# Fitting a minibinder to a NO VEIN C-terminal domain

An asparagine sits on a helix in the middle of this binding site, flanked by leucines and charged side chains. It belongs to our target, the Protein NO VEIN C-terminal domain-containing protein from Morganellaceae, which a 68-residue minibinder meets with its strands and loops.

Target sequence: MNNIKKKGYHREHIYPNESFVQESIEKHFISKGFDIENKPNVDLSCVHPESRESWMIEAKGQSKSIGVDFKTAIGQIIFRMDNDDYKYGIAVPNTKQYLAQINKVPDLVIERLRLVFFVVSEDGSVSTLN

Starting binder: DDDIEEKVFEKQLGDRILVAYLNKRPSEGLYRVLVYIEKDGKILESYIIRIPDPKFNEELSAFLESLQ

Predicted structure:
């Protein structure tokens, strides 16, 4: 049995769906020299072979229920926070609805969880929004 | 949820709109302001800045001017 990520069998990666967001965040980290790790139940786990900088990231696409999806992503990433050596992020499309969700997260929570928000634009570019 | 967010700035800049939303719940003495530039319903640029007082705040005004 394997936790087969659907990235190997594609419907087209159309912004702002989740597969587009996932591919964009993976390419972003690969372009910075990170190696992808095969870890179950997390959308992206990666490590830089020289610096040993390590990330676990949950990705969400635009949907009819982005408020629920955003909160789910927070819950998913919290369950991965068992290692002080990792950095943790959530990647979402750069849309009004997700920006509003990010803006509602208290700074105290962001700081204590060391949580980073990545926003993915239609051209595939990735930036942080903290 | 909806009660913590307030639109505090909106200005048309040609084919783009500059918008700012205040998070009314301060954290560590600072207020978060979501700022974005939009064109045709799509976000081109987005920022979160933190300011000590959104009323009569020169820091917010200067940041918004820098994007215009």
């Amino acid at each position: 049995m394997n936790n087969i990520k659907k990235k190997g069998y594609h419907r087209e990666h159309i912004y702002p769906n989740e597969s587009f967001v996932q591919e964009s965040i993976e390419k972003h980290f690969i372009s910075k020299g990170f190696d992808i790790e095969n870890k179950p139940n997390v959308d992206l786990s990666c490590v830089h072979p020289e610096s040993r900088e390590s990330w676990m990231i949950e990705a969400k696409g635009q949907s009819k229920s982005i408020g629920v999806d955003f909160k789910t992503a927070i819950g998913q990433i919290i369950f991965r926070m068992d290692n002080d050596d990792y950095k943790y992020g959530i990647a979402v499309p750069n849309t009004k609805q997700y920006l509003a969700q990010i803006n509602k997260v208290p700074d105290l929570v962001i700081e204590r969880l060391r949580l980073v928000f990545f926003v993915v634009s239609e051209d595939g570019s990735v930036s942080t929004l903290n | 949820d909806d009660d913590i967010e307030e639109k505090v700035f909106e200005k048309q800049l040609g084919d783009r709109i500059l918008v700012a939303y205040l998070n009314k719940r301060p954290s560590e003495g600072l207020y978060r302001v979501l700022v974005y530039i939009e064109k045709d319903g799509k976000i081109l640029e987005s920022y979160i800045i933190r300011i000590p007082d959104p009323k009569f705040n020169e820091e917010l005004s200067a940041f918004l001017e820098s994007l215009q």

Every structure and binding outcome here is computed rather than measured. Each trial makes one or more swaps in the template, the best binder so far.

## 1. E28S and S46F

Binder E28 lies near the like-charged target E111, while S46 hydrogen-bonds to target N94 and touches L99. Is the E28S/S46F variant predicted to strengthen or weaken binding?

Prediction: Weaken it greatly. No reliable pose emerges. Phenylalanine may crowd the serine's space, though neither swap is tested alone.

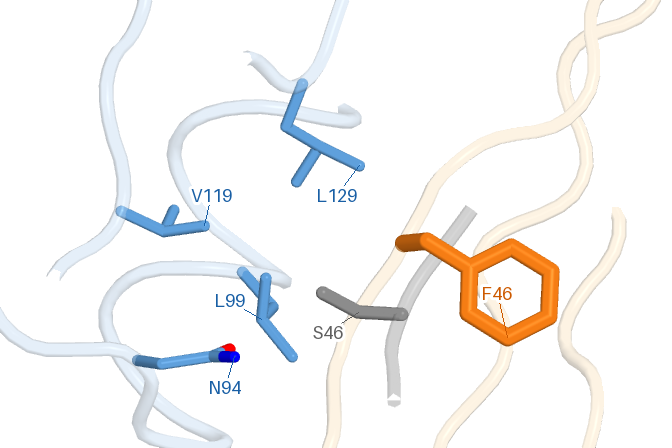
S46F laid onto the template's pose, with the old side chain gray, the new one orange and target N94, L99, V119 and L129 blue. Throughout, dashed lines are the polar contacts of just the one model drawn; a bond that most other predictions lack is treated as absent in the text.

## 2. L34E

Binder L34, on strand 3, rests against target L99 and N103. Is binding increased, decreased or unchanged by L34E?

Prediction: Sharply decreased. The binder has no convincing placement, probably because burying a charge against a leucine is costly.

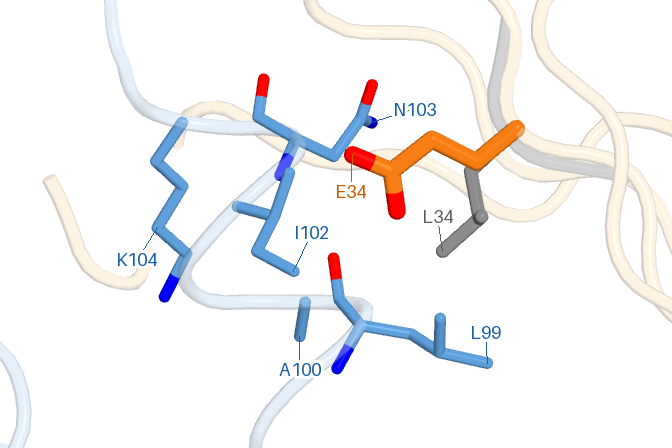
L34E on the template's pose, near target L99 and N103.

## 3. N23K and R50V

Binder N23 hydrogen-bonds to the backbone of target N103, and R50 forms a salt bridge with target D107. Do N23K and R50V improve affinity?

Prediction: No, affinity is far poorer. The pose is uncertain, and losing either polar link could be responsible.

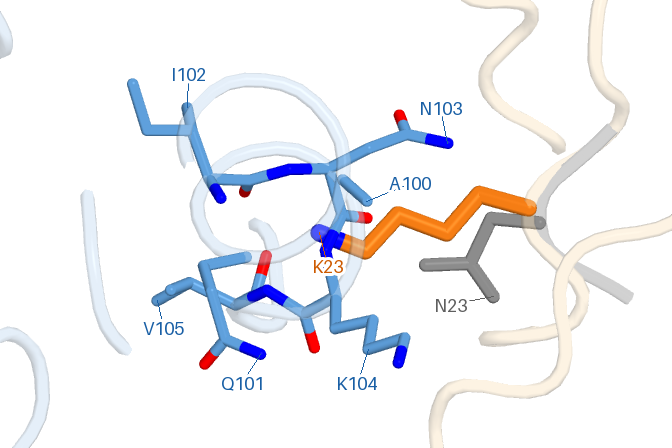
N23K on the template's pose, near target N103 and K104.

## 4. R32K

On strand 3, binder R32 touches target N103, pairs with D107 and hydrogen-bonds to the V105 backbone. How does R32K affect the bound state?

Prediction: It is strongly stabilised, and the swap joins the template. Lysine keeps those contacts and adds hydrogen bonds to the backbones of target I102 and N103. Its compact charged tip probably fits among the carbonyls better than arginine's broad one. Elsewhere, binder I48 reaches target N103, while S46 loses its bond to target N94.

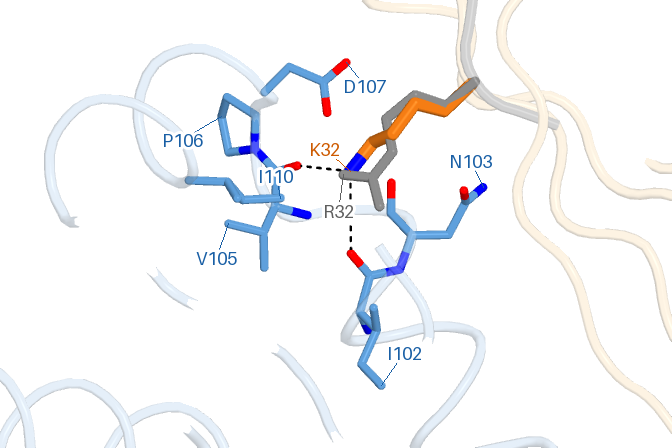
R32K among target I102, N103, V105 and D107.

## 5. E5Q, S27Y and E28K

Binder E5 touches target K104. In a binder loop, S27 meets target D107 and bonds to the L108 backbone, while E28 sits near target E111. Do E5Q, S27Y and E28K make a better binder?

Prediction: Yes, and all three carry forward. Q5 hydrogen-bonds to target N103, Y27 lies across target D107, L108 and E111 and bonds to the last, and K28 pairs with E111. Binder S46 regains its bond to target N94, though K32 loses its bond to target I102. Turning repulsion into attraction plausibly helps, but the credit cannot be divided.

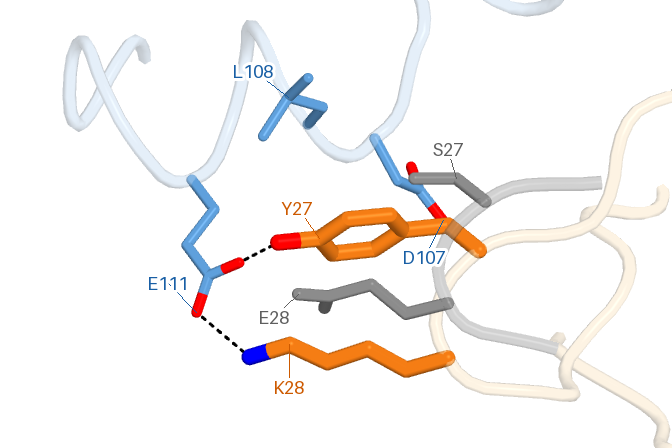
S27Y and E28K beside target D107, L108 and E111.

## 6. E38D and I48Y

Binder E38 forms a salt bridge with target K96, and I48 leans on target L129 and N130. Should E38D with I48Y strengthen or weaken binding?

Prediction: Weaken it severely. The complex has no dependable pose. Aspartate may fall short of the lysine, or tyrosine may be too large.

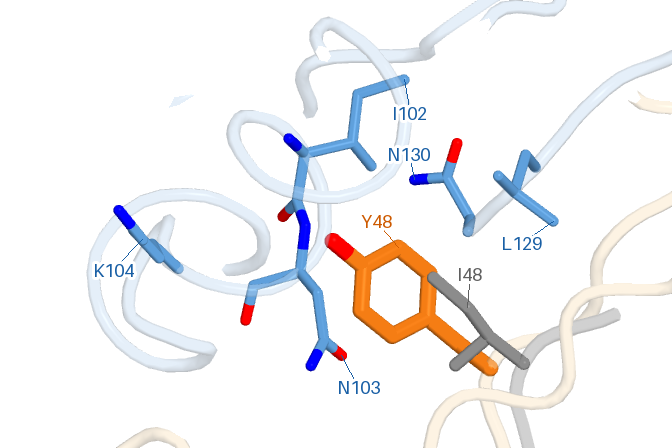
I48Y on the template's pose, near target N103, L129 and N130.

## 7. I43W

Binder I43, on strand 4, nestles against target N94, T95, K96 and L99. Does I43W increase binding, decrease it or leave it unchanged?

Prediction: Binding decreases. Tryptophan touches the same residues, so the contacts alone don't explain the loss. Its bulky ring may fit less comfortably.

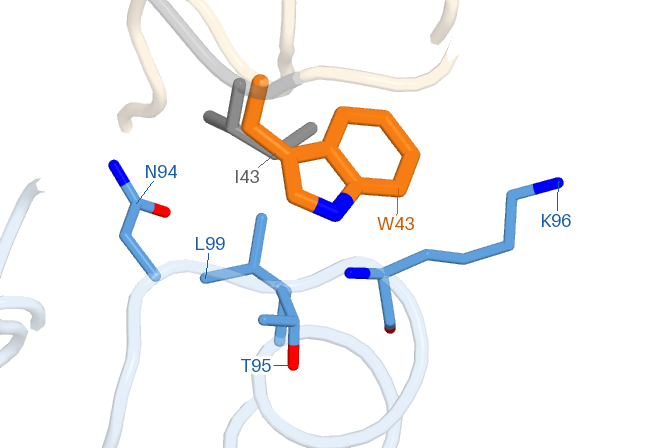
I43W against target N94, T95, K96 and L99.

## 8. I43V

I43V shortens the binder isoleucine on that same target patch. Is affinity better than the template's?

Prediction: No, about equal, so isoleucine stays. Valine keeps the same neighbours, suggesting that a small branched side chain is enough.

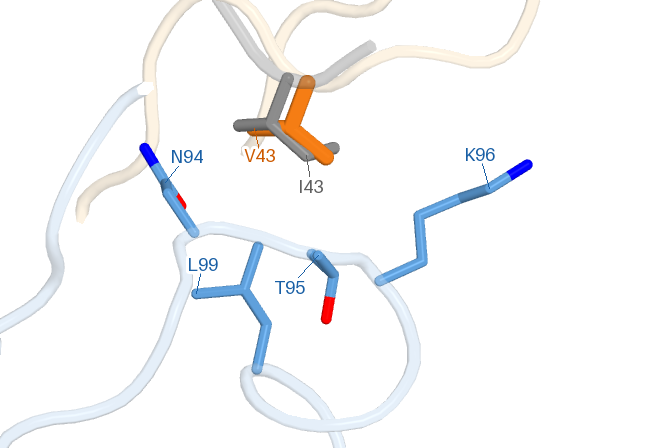
I43V against target N94, T95, K96 and L99.

## 9. K28D, E38Q and I43F

Binder K28 and E38 pair with target E111 and K96 respectively, and I43 covers the target's N94 patch. What do K28D, E38Q and I43F do to the bound state?

Prediction: It is heavily destabilised. F43 holds the patch, but both salt bridges vanish and binder Y36 leaves target K96 and L99. Lost charge pairing probably contributes.

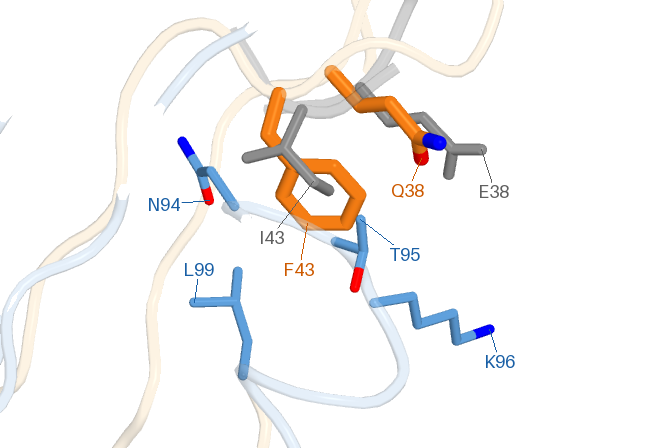
I43F and E38Q near target N94, T95, K96 and L99.

## 10. I43Y and Y47V

Binder I43 sits on the target's N94 patch, whereas Y47 only grazes target L129. Do I43Y and Y47V improve the binder?

Prediction: No, it is much worse. Y43 bonds through its backbone to target N94 but leaves L99, and binder Y36 and E38 lose target K96. V47 still makes little contact, so the ring at 43 is the likelier, though unproven, cause.

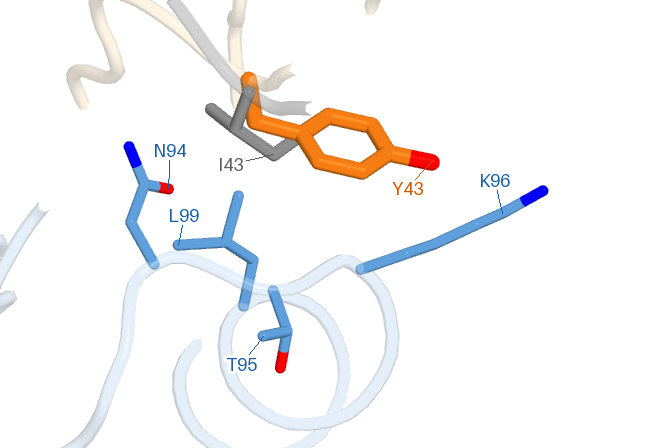
I43Y beside target N94, T95, K96 and L99.

## 11. D1E, Q5Y and I43Y

Binder D1 pairs with target K104, Q5 contacts target N103 and K104, and I43 occupies its usual patch. Are D1E, Q5Y and I43Y expected to strengthen or weaken binding?

Prediction: Weaken it greatly. Both tyrosines make hydrogen bonds, but E1 loses the salt bridge and binder Y36 slips off target K96. The new bonds apparently cannot offset the disruption.

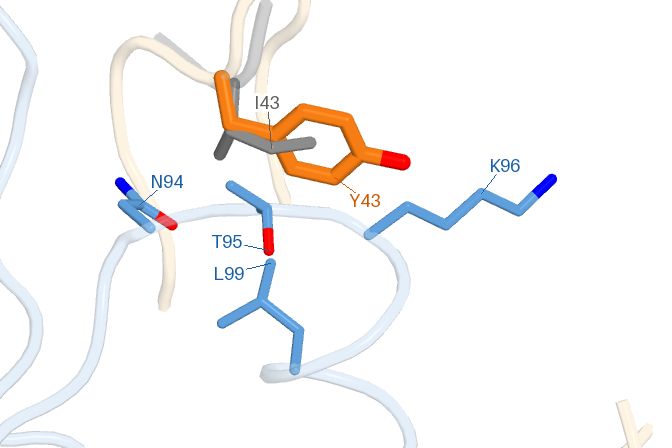
I43Y with target N94, T95, K96 and L99.

## 12. K42F

Binder K42, on strand 4, forms a salt bridge with target E122. Is binding higher, lower or unchanged with K42F?

Prediction: Essentially unchanged, so lysine stays. Phenylalanine rests on target Y15 and E122, while binder I43 loses target K96. New packing may balance what is lost.

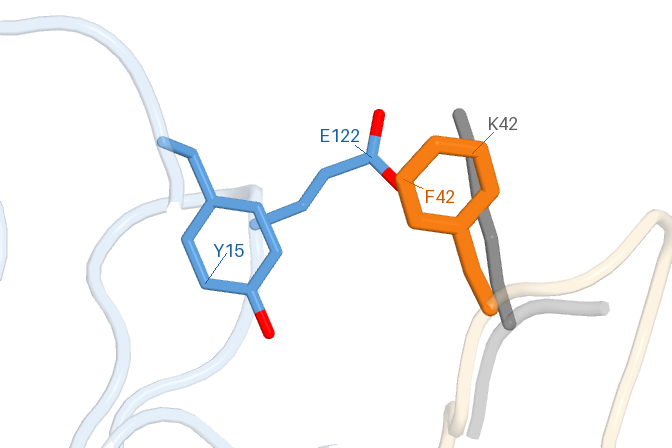
K42F beside target Y15 and E122.

## 13. Y27Q and E38P

Binder Y27 covers target D107, L108 and E111, and E38 pairs with target K96. Do Y27Q and E38P raise affinity?

Prediction: No, it falls steeply. No trustworthy pose is found. Proline could distort strand 3 as well as remove a charge, and glutamine lacks tyrosine's broad face.

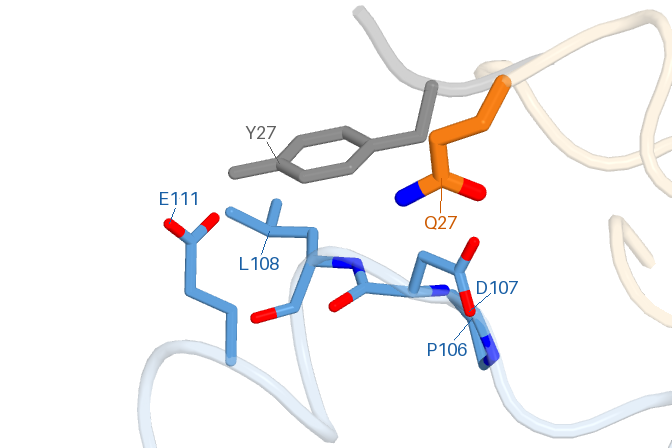
Y27Q on the template's pose, near target D107, L108 and E111.

## 14. Y31F, I43V and S46P

Binder Y31 has no lasting target contact, while I43 and S46 both meet target N94 and L99. How does the bound state respond to Y31F, I43V and S46P?

Prediction: It is greatly destabilised, leaving the pose unresolved. Since I43V alone is tolerated, suspicion falls on proline, which lacks the backbone NH used in strand pairing.

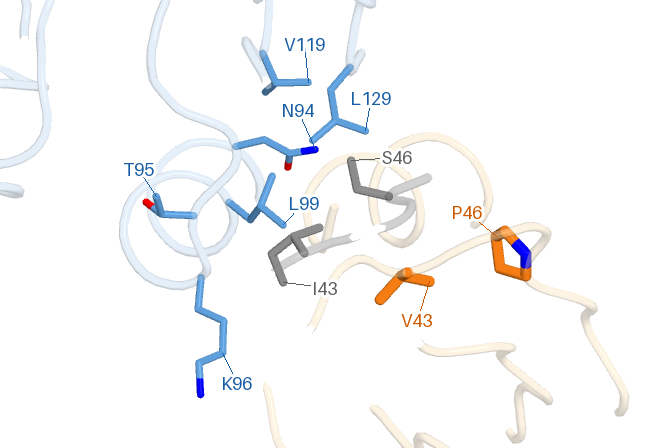
S46P and I43V on the template's pose, near target N94, K96 and L99.

## 15. Y21I and D53I

Binder Y21, on strand 2, just brushes target N103, and D53, in a binder loop, has no consistent target partner. Do Y21I and D53I make a better binder?

Prediction: Yes, and both enter the template. The backbones of binder I21 and L34 now hydrogen-bond to target N103, while I53 stays uninvolved. Isoleucine at 21 may give the asparagine room, although neither swap is isolated.

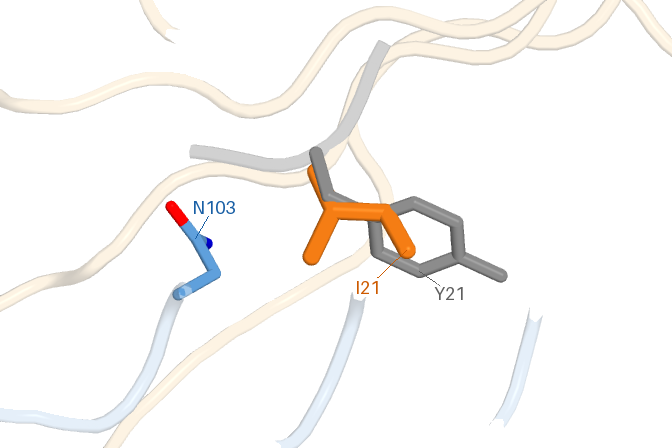
Y21I beside target N103.

## 16. P54S and Q68M

Binder loop residues P54 and Q68 make no regular contact with the target. Should P54S and Q68M strengthen or weaken binding?

Prediction: Neither; binding stays about the same and the template stands. The replacements also sit out of contact, which likely explains it.

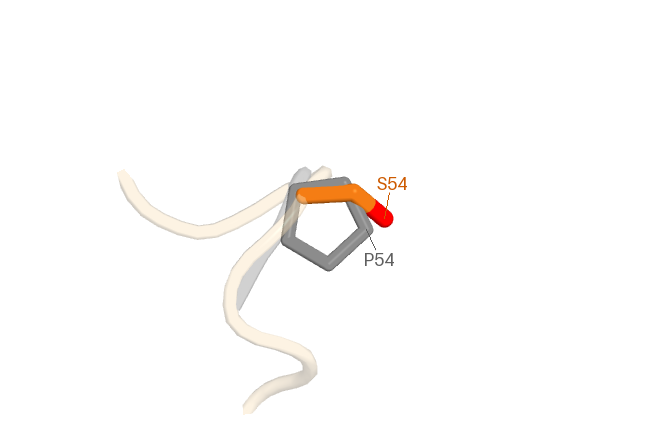
P54S, with no target residue near enough to draw.

## 17. Y27Q and I43H

Binder Y27 spans target D107, L108 and E111, and I43 lies on the target's N94 patch. Is binding increased, decreased or unchanged by Y27Q and I43H?

Prediction: Greatly decreased. Q27 retains only target D107, H43 loses target N94, and binder I21 and L34 lose their backbone bonds to target N103. Either polar replacement may pack poorly enough to shift the sheet.

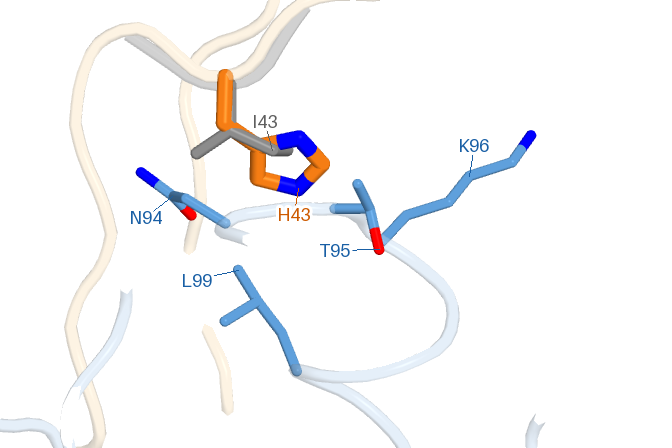
I43H near target N94, T95, K96 and L99.

## What this target wants

The best design comes from trial 15 and carries E5Q, Y21I, S27Y, E28K, R32K and D53I. It is predicted to bind far better than the start, with a confidently modelled interface.

Final binder: DDDIQEKVFEKQLGDRILVAILNKRPYKGLYKVLVYIEKDGKILESYIIRIPIPKFNEELSAFLESLQ

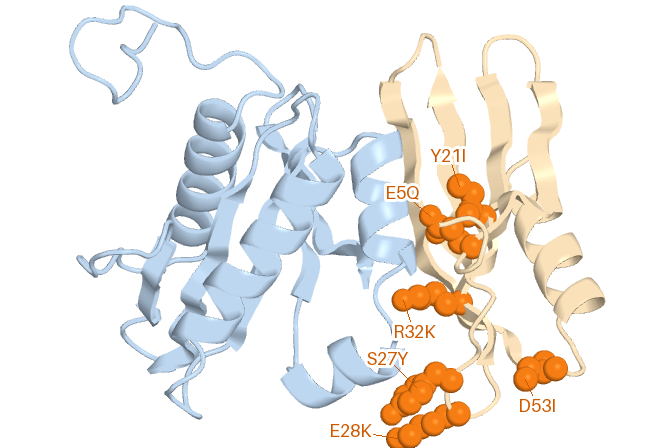
The final complex, with the target pale blue, the binder pale orange and side chains that differ from the start as orange spheres.

The predictions most clearly favor lysine at binder position 32, reaching target D107 and nearby backbone carbonyls, and hydrophobic leucine at 34, against target L99 and N103. The favored design surrounds N103 with hydrogen bonds from binder Q5, N23 and the backbones of I21 and L34. It also places a tyrosine at 27 over target L108 and a compact branched residue at 43, where valine serves about as well as isoleucine.

Around that core, the predictions favor complementary charges: binder D1, K28, E38 and R50 face target K104, E111, K96 and D107 respectively, though each is tested only in combination. Binder positions 42, 54 and 68 tolerate the swaps tried.

The clearest things to avoid are glutamate at 34 and tryptophan at 43. Combined swaps also argue, less directly, against other rings at 43, bulky aromatics at 46 or 48, and proline in the contacting strands.